A binder for this site on NreB, an oxygen sensor histidine kinase from Hyphomicrobiales, faces a problem of mixed chemistry. Hydrophobic side chains share a mostly helical surface with charged and hydroxyl-bearing ones, and covering the former risks stripping the latter of water. Here a 92-residue minibinder is varied, and each variant is compared with the incumbent, the best design so far. All structures and binding outcomes are computed rather than measured.

The target sequence is: MEQSNELRSDRLRLVEQYCFVAEALRIAEAQKHALQDEIKHIRADERERIAQDLHDHAGQEMALVLVELRRMRDAARGPARSRLDELAVHVSEVGRKIHHAVVGGRPRIVEELGLSRAIEITAVWFTTDGRLDLSFKKKGTEPASLSVALESNLYRVAQEALTNALKHALGAQKIDIVLDFNCSSVSLTIADDGIGLSTETQPQGEFGSSGIGLRGMQQRMNSIGGTLQIGPRFGKGTIVTAVAPLKPEPQQGAPP

The starting binder is: GVKSRFKYRDKGKDVIIDVYLTKDSSPKEIMDAAIGLQKVRQFLKKNPDPEYRGLKEQFIDAAREALEILAGMSTAVAQLSYMAIRPLLANL

Co-folded model of the target and the binder:
């Protein structure tokens, strides 16, 4: 056997160095993956914050644009009037799409003010140009806490009903809002005194605005065990009525 | 901050609207200030007569100061109130 102990010693040293380097690489790779995961979490939090800020700001600007479009439409005649109505539909749809792109949940305005005041200030914003008189009434005692689902869905129905009143209440001078809390249910009524044209008589075409608002409002009310009715107001105008149960406190499985 | 009392007669009834707004105002106080300013603006739009010039100048000063205060806030009610108040000045 003429191979020296030096060669065997060199091989053992190389194997030990290889194992050390391999272990160091495993540790570095694990650290790299941990950092990559942390970056993904930071980016996800940033995206959610940006989306929420964009939704809040863009939603407010879109409602202002809708008020201005209605003003322009009232002054316009002929084909320009119809085209301004179509533009208002598109602006409303963009607002809805931005909302869908943002993480869902209770709107910040509801979180900050509660349901009734959030509806009231939103209605004030929709009527800020002074062309429509706003009447807001709250009846009964608003419970100290409402479920997130109830607050979120009823507020969104209020937003959509107000948007529809602004888009479709030709000749309207007043919007009446009643929010009525009784012991077992809450009702929201939004009524205008416009011409009261039915959405069922909308022009033929795929842009029909009723599909976005009406179905969405109905689905929201269904999700909280409520009902939605839209119909002619006695006299003239349109009335939207949304009613939802207030959830009773759980008593499940715990008799005294 | 804004500390304004608006007095005027509307449809034979005396109206008093207090607007109070500071950078420490609660969400409810911010909302009440925005609603108050909108009510005054609605009255001024329906009553352009020169006898209301003083009320109009008082409104402009209060609304401008309110916008400065609200611009420094990040709450949703402050953003919404800013957007509700800003157009009230555009036509004056």
């Amino acid at each position: 056997m003429e191979q020296s102990n030096e060669l065997r010693s060199d091989r053992l040293r190389l194997v030990e160095q290889y194992c050390f380097v391999a272990e160091a690489l495993r540790i570095a790779e694990a650290q790299k993956h941990a950092l990559q995961d942390e970056i993904k979490h930071i980016r996800a939090d940033e995206r959610e914050r940006i989306a929420q800020d964009l939704h809040d700001h863009a939603g407010q600007e879109m409602a202002l644009v809708l008020v201005e479009l209605r003003r322009m439409r009232d002054a316009a005649r002929g084909p320009a009037r119809s085209r301004l109505d179509e533009l208002a539909v598109h602006v409303s749809e963009v607002g809805r799409k931005i909302h869908h792109a943002v993480v869902g949940g209770r709107p910040r305005i509801v979180e900050e003010l509660g349901l009734s005041r959030a509806i009231e200030i939103t209605a004030v914003w929709f009527t800020t140009d002074g062309r429509l008189d706003l009447s807001f009434k709250k009846k009964g005692t608003e419970p100290a806490s409402l479920s997130v689902a109830l607050e979120s869905n009823l507020y969104r129905v209020a937003q959509e009903a107000l948007t529809n009143a602004l888009k479709h209440a030709l000749g309207a001078q007043k919007i009446d809002i009643v929010l009525d809390f009784n012991c077992s249910s809450v009702s929201l009524t939004i009524a205008d005194d416009g011409i009261g044209l039915s959405t069922e008589t909308q022009p033929q075409g795929e842009f029909g605005s009723s599909g976005i608002g009406l179905r969405g409002m109905q689905q929201r009310m269904n999700s909280i065990g409520g009902t939605l009715q839209i119909g002619p107001r006695f006299g003239k105008g349109t009335i939207v009525t949304a009613v939802a149960p207030l959830k009773p406190e759980p008593q499940q499985g715990a008799p005294p | 901050g804004v500390k304004s009392r608006f007095k005027y007669r509307d449809k034979g009834k005396d109206v008093i609207i207090d607007v109070y707004l500071t950078k420490d105002s609660s969400p409810k106080e911010i909302m009440d200030a925005a609603i108050g300013l909108q009510k005054v603006r609605q009255f001024l739009k329906k009553n352009p007569d020169p006898e209301y010039r003083g009320l109009k100048e008082q409104f402009i000063d209060a609304a401008r100061e309110a916008l400065e205060i609200l611009a420094g806030m990040s709450t949703a009610v402050a953003q919404l109130s800013y957007m509700a108040i800003r157009p009230l000045l555009a036509n004056l």

The first variant is Q42M+A76L. In the binder, Q42 of helix 1 has no stable partner, while A76 of helix 3 rests against target R108 and I109 and makes a backbone hydrogen bond to E112. When modeled, the pair appears to impair binding severely, and no reliable pose emerges. Leucine may be too large for the alanine's niche, although neither substitution is isolated.

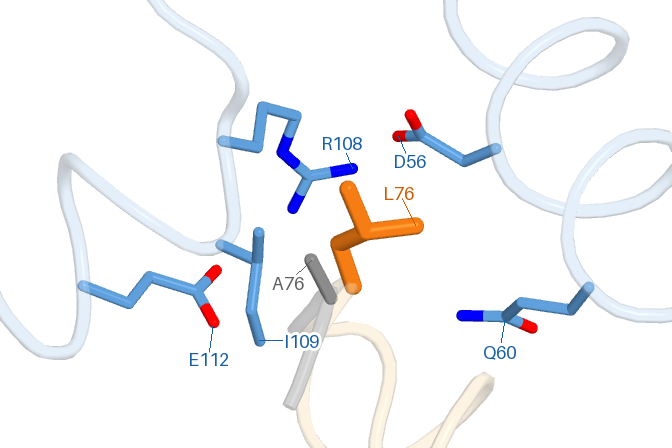
A76L, overlaid on the earlier pose, with the old side chain in gray, the new in orange, and target residues including R108, I109 and E112 in blue. These views use one predicted model apiece and draw its polar contacts as dashes; the text goes by what most predictions agree on, which may be fewer bonds.

P27K+Q38F alters binder helix 1, where P27 lies against target E112 and L113, and Q38 grazes target V124, T127 and T128. This form is predicted to perform far worse than the incumbent. With no trustworthy complex to inspect, one possibility is that flexible, charged lysine replaces the compact proline ring poorly.

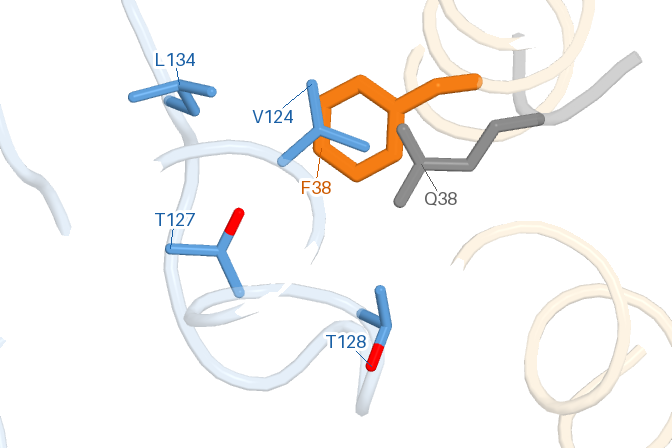
Q38F beside target V124, T127, T128 and L134.

A76S changes only the binder alanine that meets target R108, I109 and E112. The prediction is a much poorer binder, whose placement is uncertain. Since serine adds just a hydroxyl, the position seems to tolerate little extra polarity or volume.

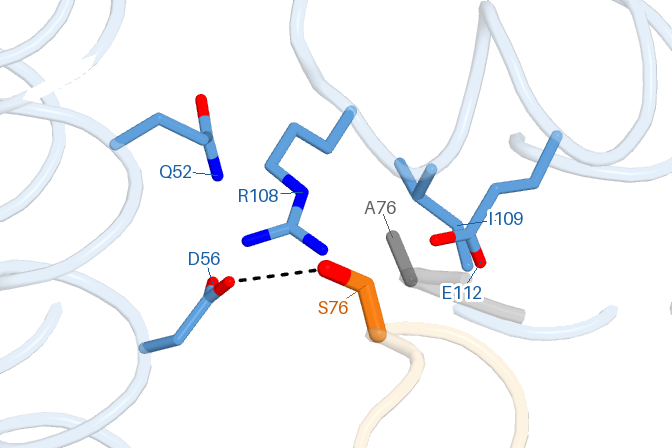
A76S near target R108, I109 and E112.

M31D+K45N replaces a binder helix 1 methionine nestled among target L113, R117, E120 and I121, along with a lysine that skims target D129 and R131. The pair greatly weakens the computed interaction and leaves the pose unresolved. Aspartate is the likelier cause, as it would set a negative charge beside two aliphatic side chains and a glutamate.

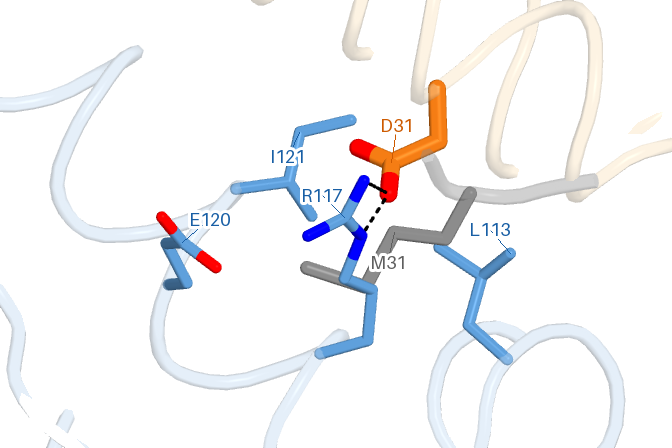
M31D among target L113, R117, E120 and I121.

In P27R+S74Y, the binder exchanges the proline adjoining target E112 and L113 and a loop serine with no consistent contact. Predicted binding is much lower, with no dependable pose. Both long, cationic replacements for P27 thus accompany large losses, which suggests that proline suits this spot, though each comes with a second substitution.

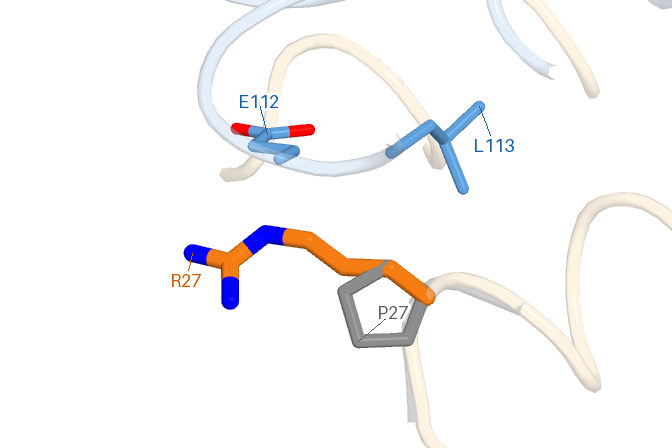
P27R, overlaid on the earlier pose, with target E112 and L113.

K28W+S74A changes the same loop serine together with binder K28, which leans on target R117 from helix 1. In the model, the combination appears to impair binding heavily, and no convincing complex forms. The bulky indole may fit badly, or the loop may depend on its serine.

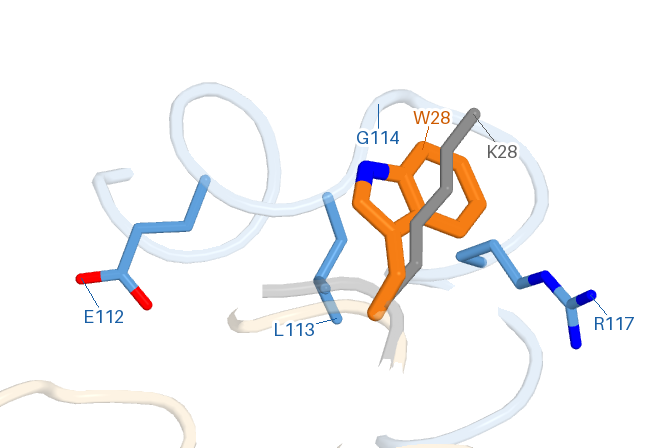
K28W with target E112, L113, G114 and R117.

K28E, on its own, reverses the charge of that binder residue beside target R117. This form is expected to perform worse than the incumbent. Glutamate ought to complement arginine, so simple electrostatics does not explain the result, and the pose is too uncertain to offer another reason.

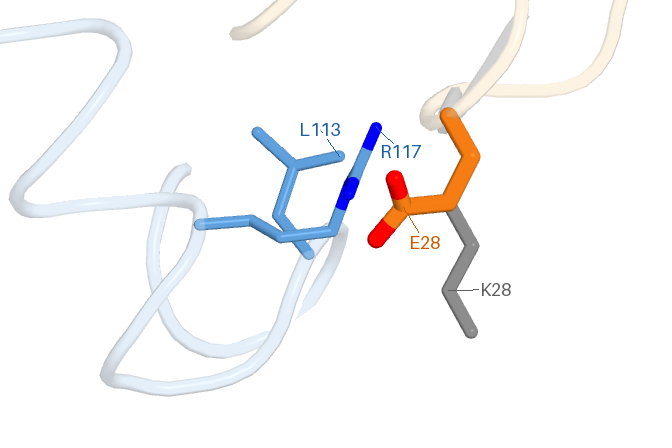
K28E, overlaid on the earlier pose, with target L113 and R117.

Farther along binder helix 1, K46H replaces a lysine that only brushes target D133. The model indicates a likely poorer binder, with no settled position on the target. So marginal an original contact does not account for the loss.

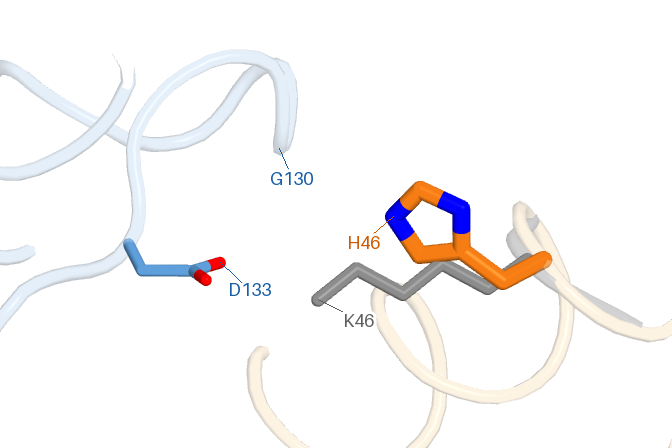
K46H, overlaid on the earlier pose, with target G130 and D133.

T75R falls in the binder loop preceding helix 3, where threonine sits against target E112. The substitution sharply weakens the predicted interaction and yields no credible pose. Although arginine could in principle pair with that glutamate, its length, or repulsion from target R108, may disturb the seating of the loop.

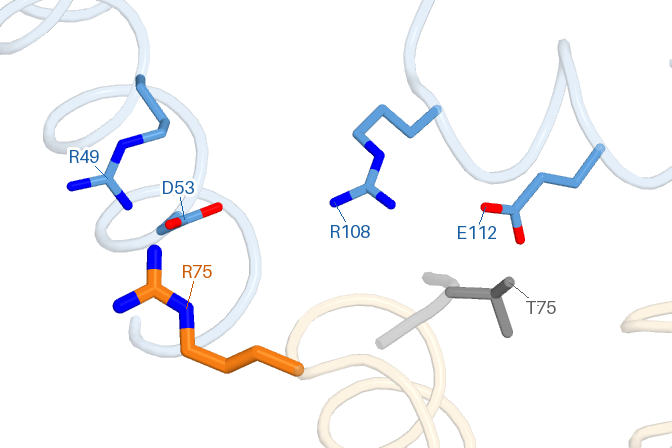
T75R, overlaid on the earlier pose, with target R49, D53, R108 and E112.

K46N returns to the binder lysine at the fringe of target D133. Predicted binding is about steady, and the starting design remains the incumbent. The asparagine finds no lasting partner. Elsewhere, binder Q42 gains a hydrogen bond to target D133 and binder Q79 meets target Q60, while binder P27 leaves target L113. The lysine therefore seems dispensable, though why histidine fares worse is unclear.

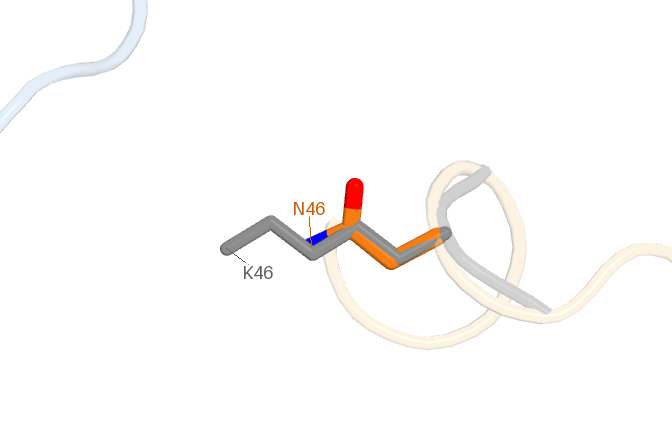
K46N, with the old binder overlaid on the new pose and no target residue near enough to draw.

K28D+Q38F changes the binder lysine next to target R117 and the glutamine that lightly touches target V124, T127 and T128. As modeled, it appears to enhance binding, and it becomes the incumbent. Binder D28 forms a salt bridge with target R117, and binder F38 covers target V124 and T128, although binder P27 loses target L113. Charge pairing and added nonpolar contact are both plausible contributors. Any benefit at position 28 would seem to need aspartate's shorter reach, given the K28E result. The earlier loss with P27K+Q38F now points more toward P27K.

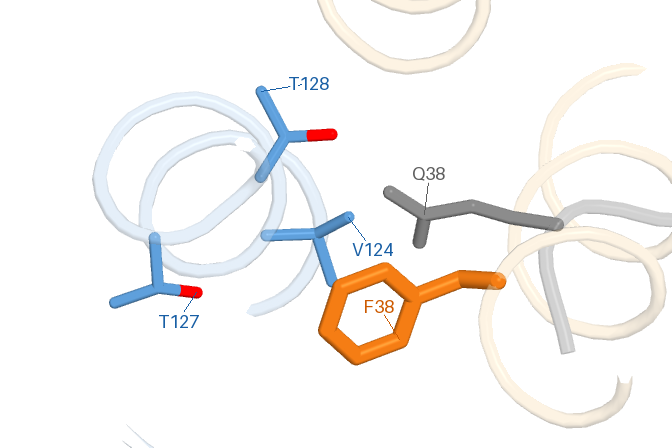
Q38F with target V124, T127 and T128.

On this background, L80V+S81T alters binder helix 3, where L80 contacts target I121, T122 and W125, and S81 just reaches target I121. This form is predicted to perform worse than the incumbent. Binder V80 touches target Q60 instead, and T81 has no regular partner. Binder P27 regains target L113, but binder I35 and P87 lose target V124 and T128, respectively. Valine is probably too short for the hydrophobic patch, and two β-branched residues may also strain the helix.

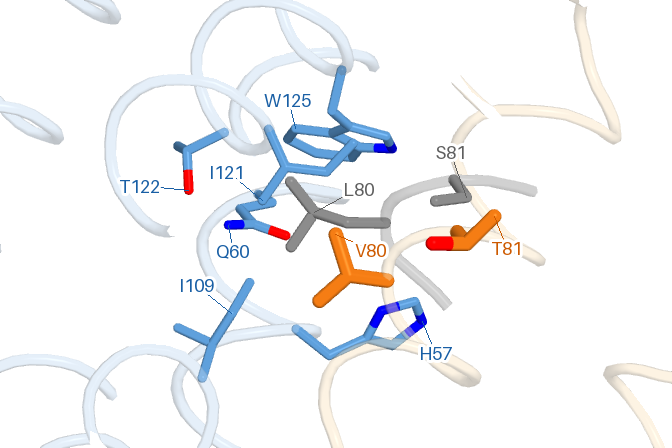
L80V+S81T near target Q60, I109, I121, T122 and W125.

Q42S+A76L replaces a binder glutamine now in slight contact with target D133 and, again, the alanine against target R108, I109 and E112. The computed result is a far poorer binder that cannot be placed with confidence. Every variant altering A76 has suffered a large loss, consistent with a tight fit there.

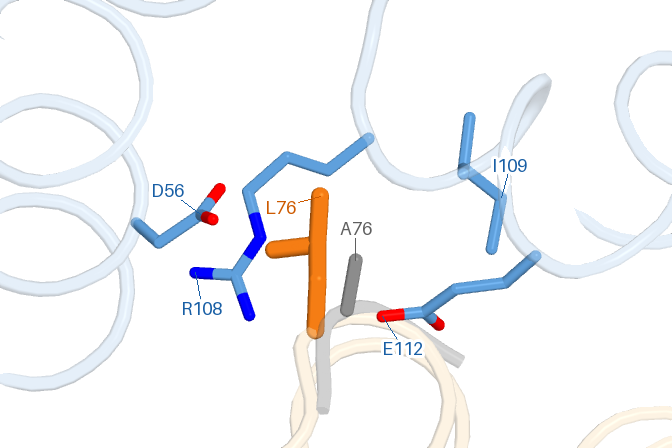
A76L, overlaid on the earlier pose, with target D56, R108, I109 and E112.

A84I enlarges another alanine of binder helix 3, which touches target W125 and makes a backbone hydrogen bond to T128. The substitution greatly strengthens the predicted interaction and is carried forward. Isoleucine keeps the hydrogen bond and spans target I121, V124 and W125. It probably fills hydrophobic space that alanine leaves empty, outweighing the loss of a salt bridge from binder K46 to target D133 and of contact between binder L80 and target T122.

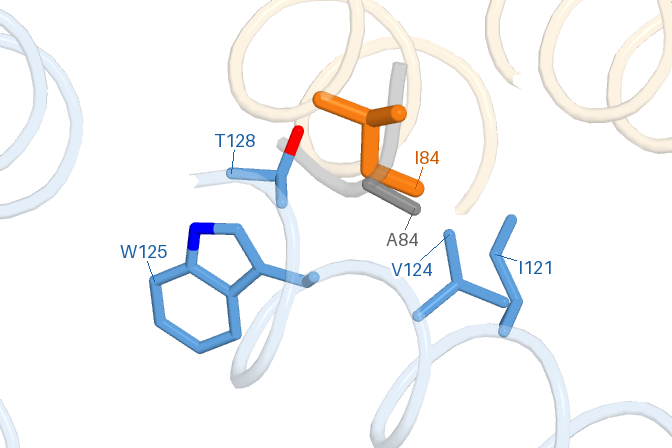
A84I with target I121, V124, W125 and T128.

M31F+P87N changes the binder methionine lying across target L113, R117, E120 and I121, and a helix 3 proline that now scarcely meets target T128. Predicted binding is higher, making this the incumbent. Binder F31 keeps the methionine's partners, while N87 rests on target T128 and hydrogen bonds to it. Binder R41 gains a hydrogen bond to that threonine's backbone, as binder F38 loses contact with the residue. Binder I35 and K45 also pick up target E120 and G130, respectively. A firmer aromatic fit, the new hydrogen bonds or removal of a helical proline could each contribute.

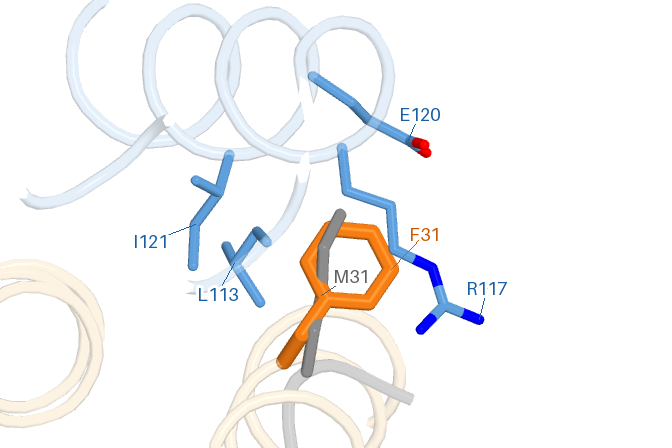
M31F among target L113, R117, E120 and I121.

F31Y+D32G adds a hydroxyl to the binder ring facing target L113, R117, E120 and I121, and removes the neighboring aspartate, which forms a salt bridge with target R117. The modeled pair appears to leave binding essentially unaffected, so the incumbent stands. Binder Y31 retains the ring's contacts and adds a hydrogen bond to target E120, whereas G32 makes no persistent contact. The gain and loss may cancel, or both may be small.

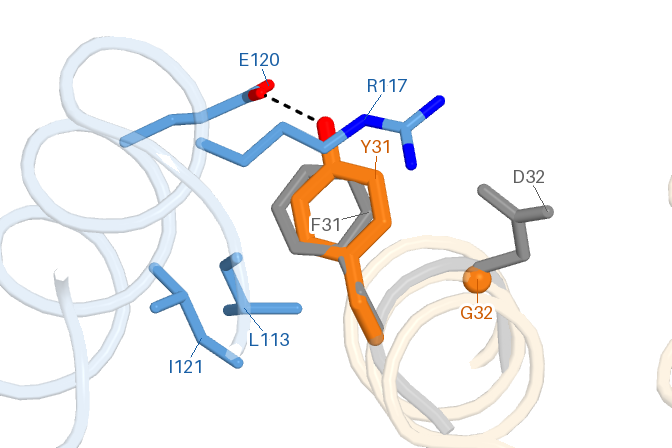
F31Y+D32G with target L113, R117, E120 and I121.

The best design overall carries K28D+M31F+Q38F+A84I+P87N. It is predicted to bind far better than the starting design, and its interface is modeled with confidence.

Its sequence is: GVKSRFKYRDKGKDVIIDVYLTKDSSPDEIFDAAIGLFKVRQFLKKNPDPEYRGLKEQFIDAAREALEILAGMSTAVAQLSYMIIRNLLANL

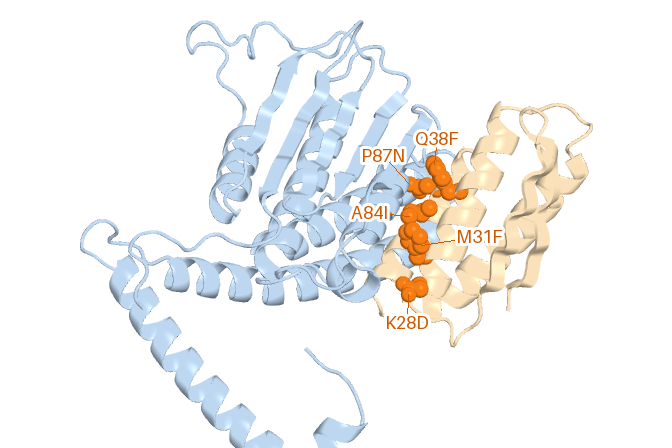
The whole final complex, with the target in pale blue, the binder in pale orange and the side chains that differ from the start as orange spheres.

The predictions favor a binder that covers the target's hydrophobic strip of I109, L113, I121, V124 and W125 with nonpolar side chains of suitable size. On binder helix 3, isoleucine at 84 has the clearest support, accompanied by leucine at 80 and the untested V77. Binder position 76 is best left as alanine and 75 as threonine, where the backbone closely approaches target E112. On binder helix 1, the favored arrangement has proline at 27, a large hydrophobic or aromatic residue at 31 and phenylalanine at 38. Polar partners border this core, with binder D28 meeting target R117 and binder N87 meeting target T128, although the choices at 28, 31, 38 and 87 are supported only in pairs.

The same predictions argue against enlarging binder A76, or placing arginine at 75 or glutamate at 28. With less certainty, because the substitutions come in pairs, they also disfavor long cationic residues at 27, tryptophan at 28, aspartate at 31 and a shortened side chain at 80.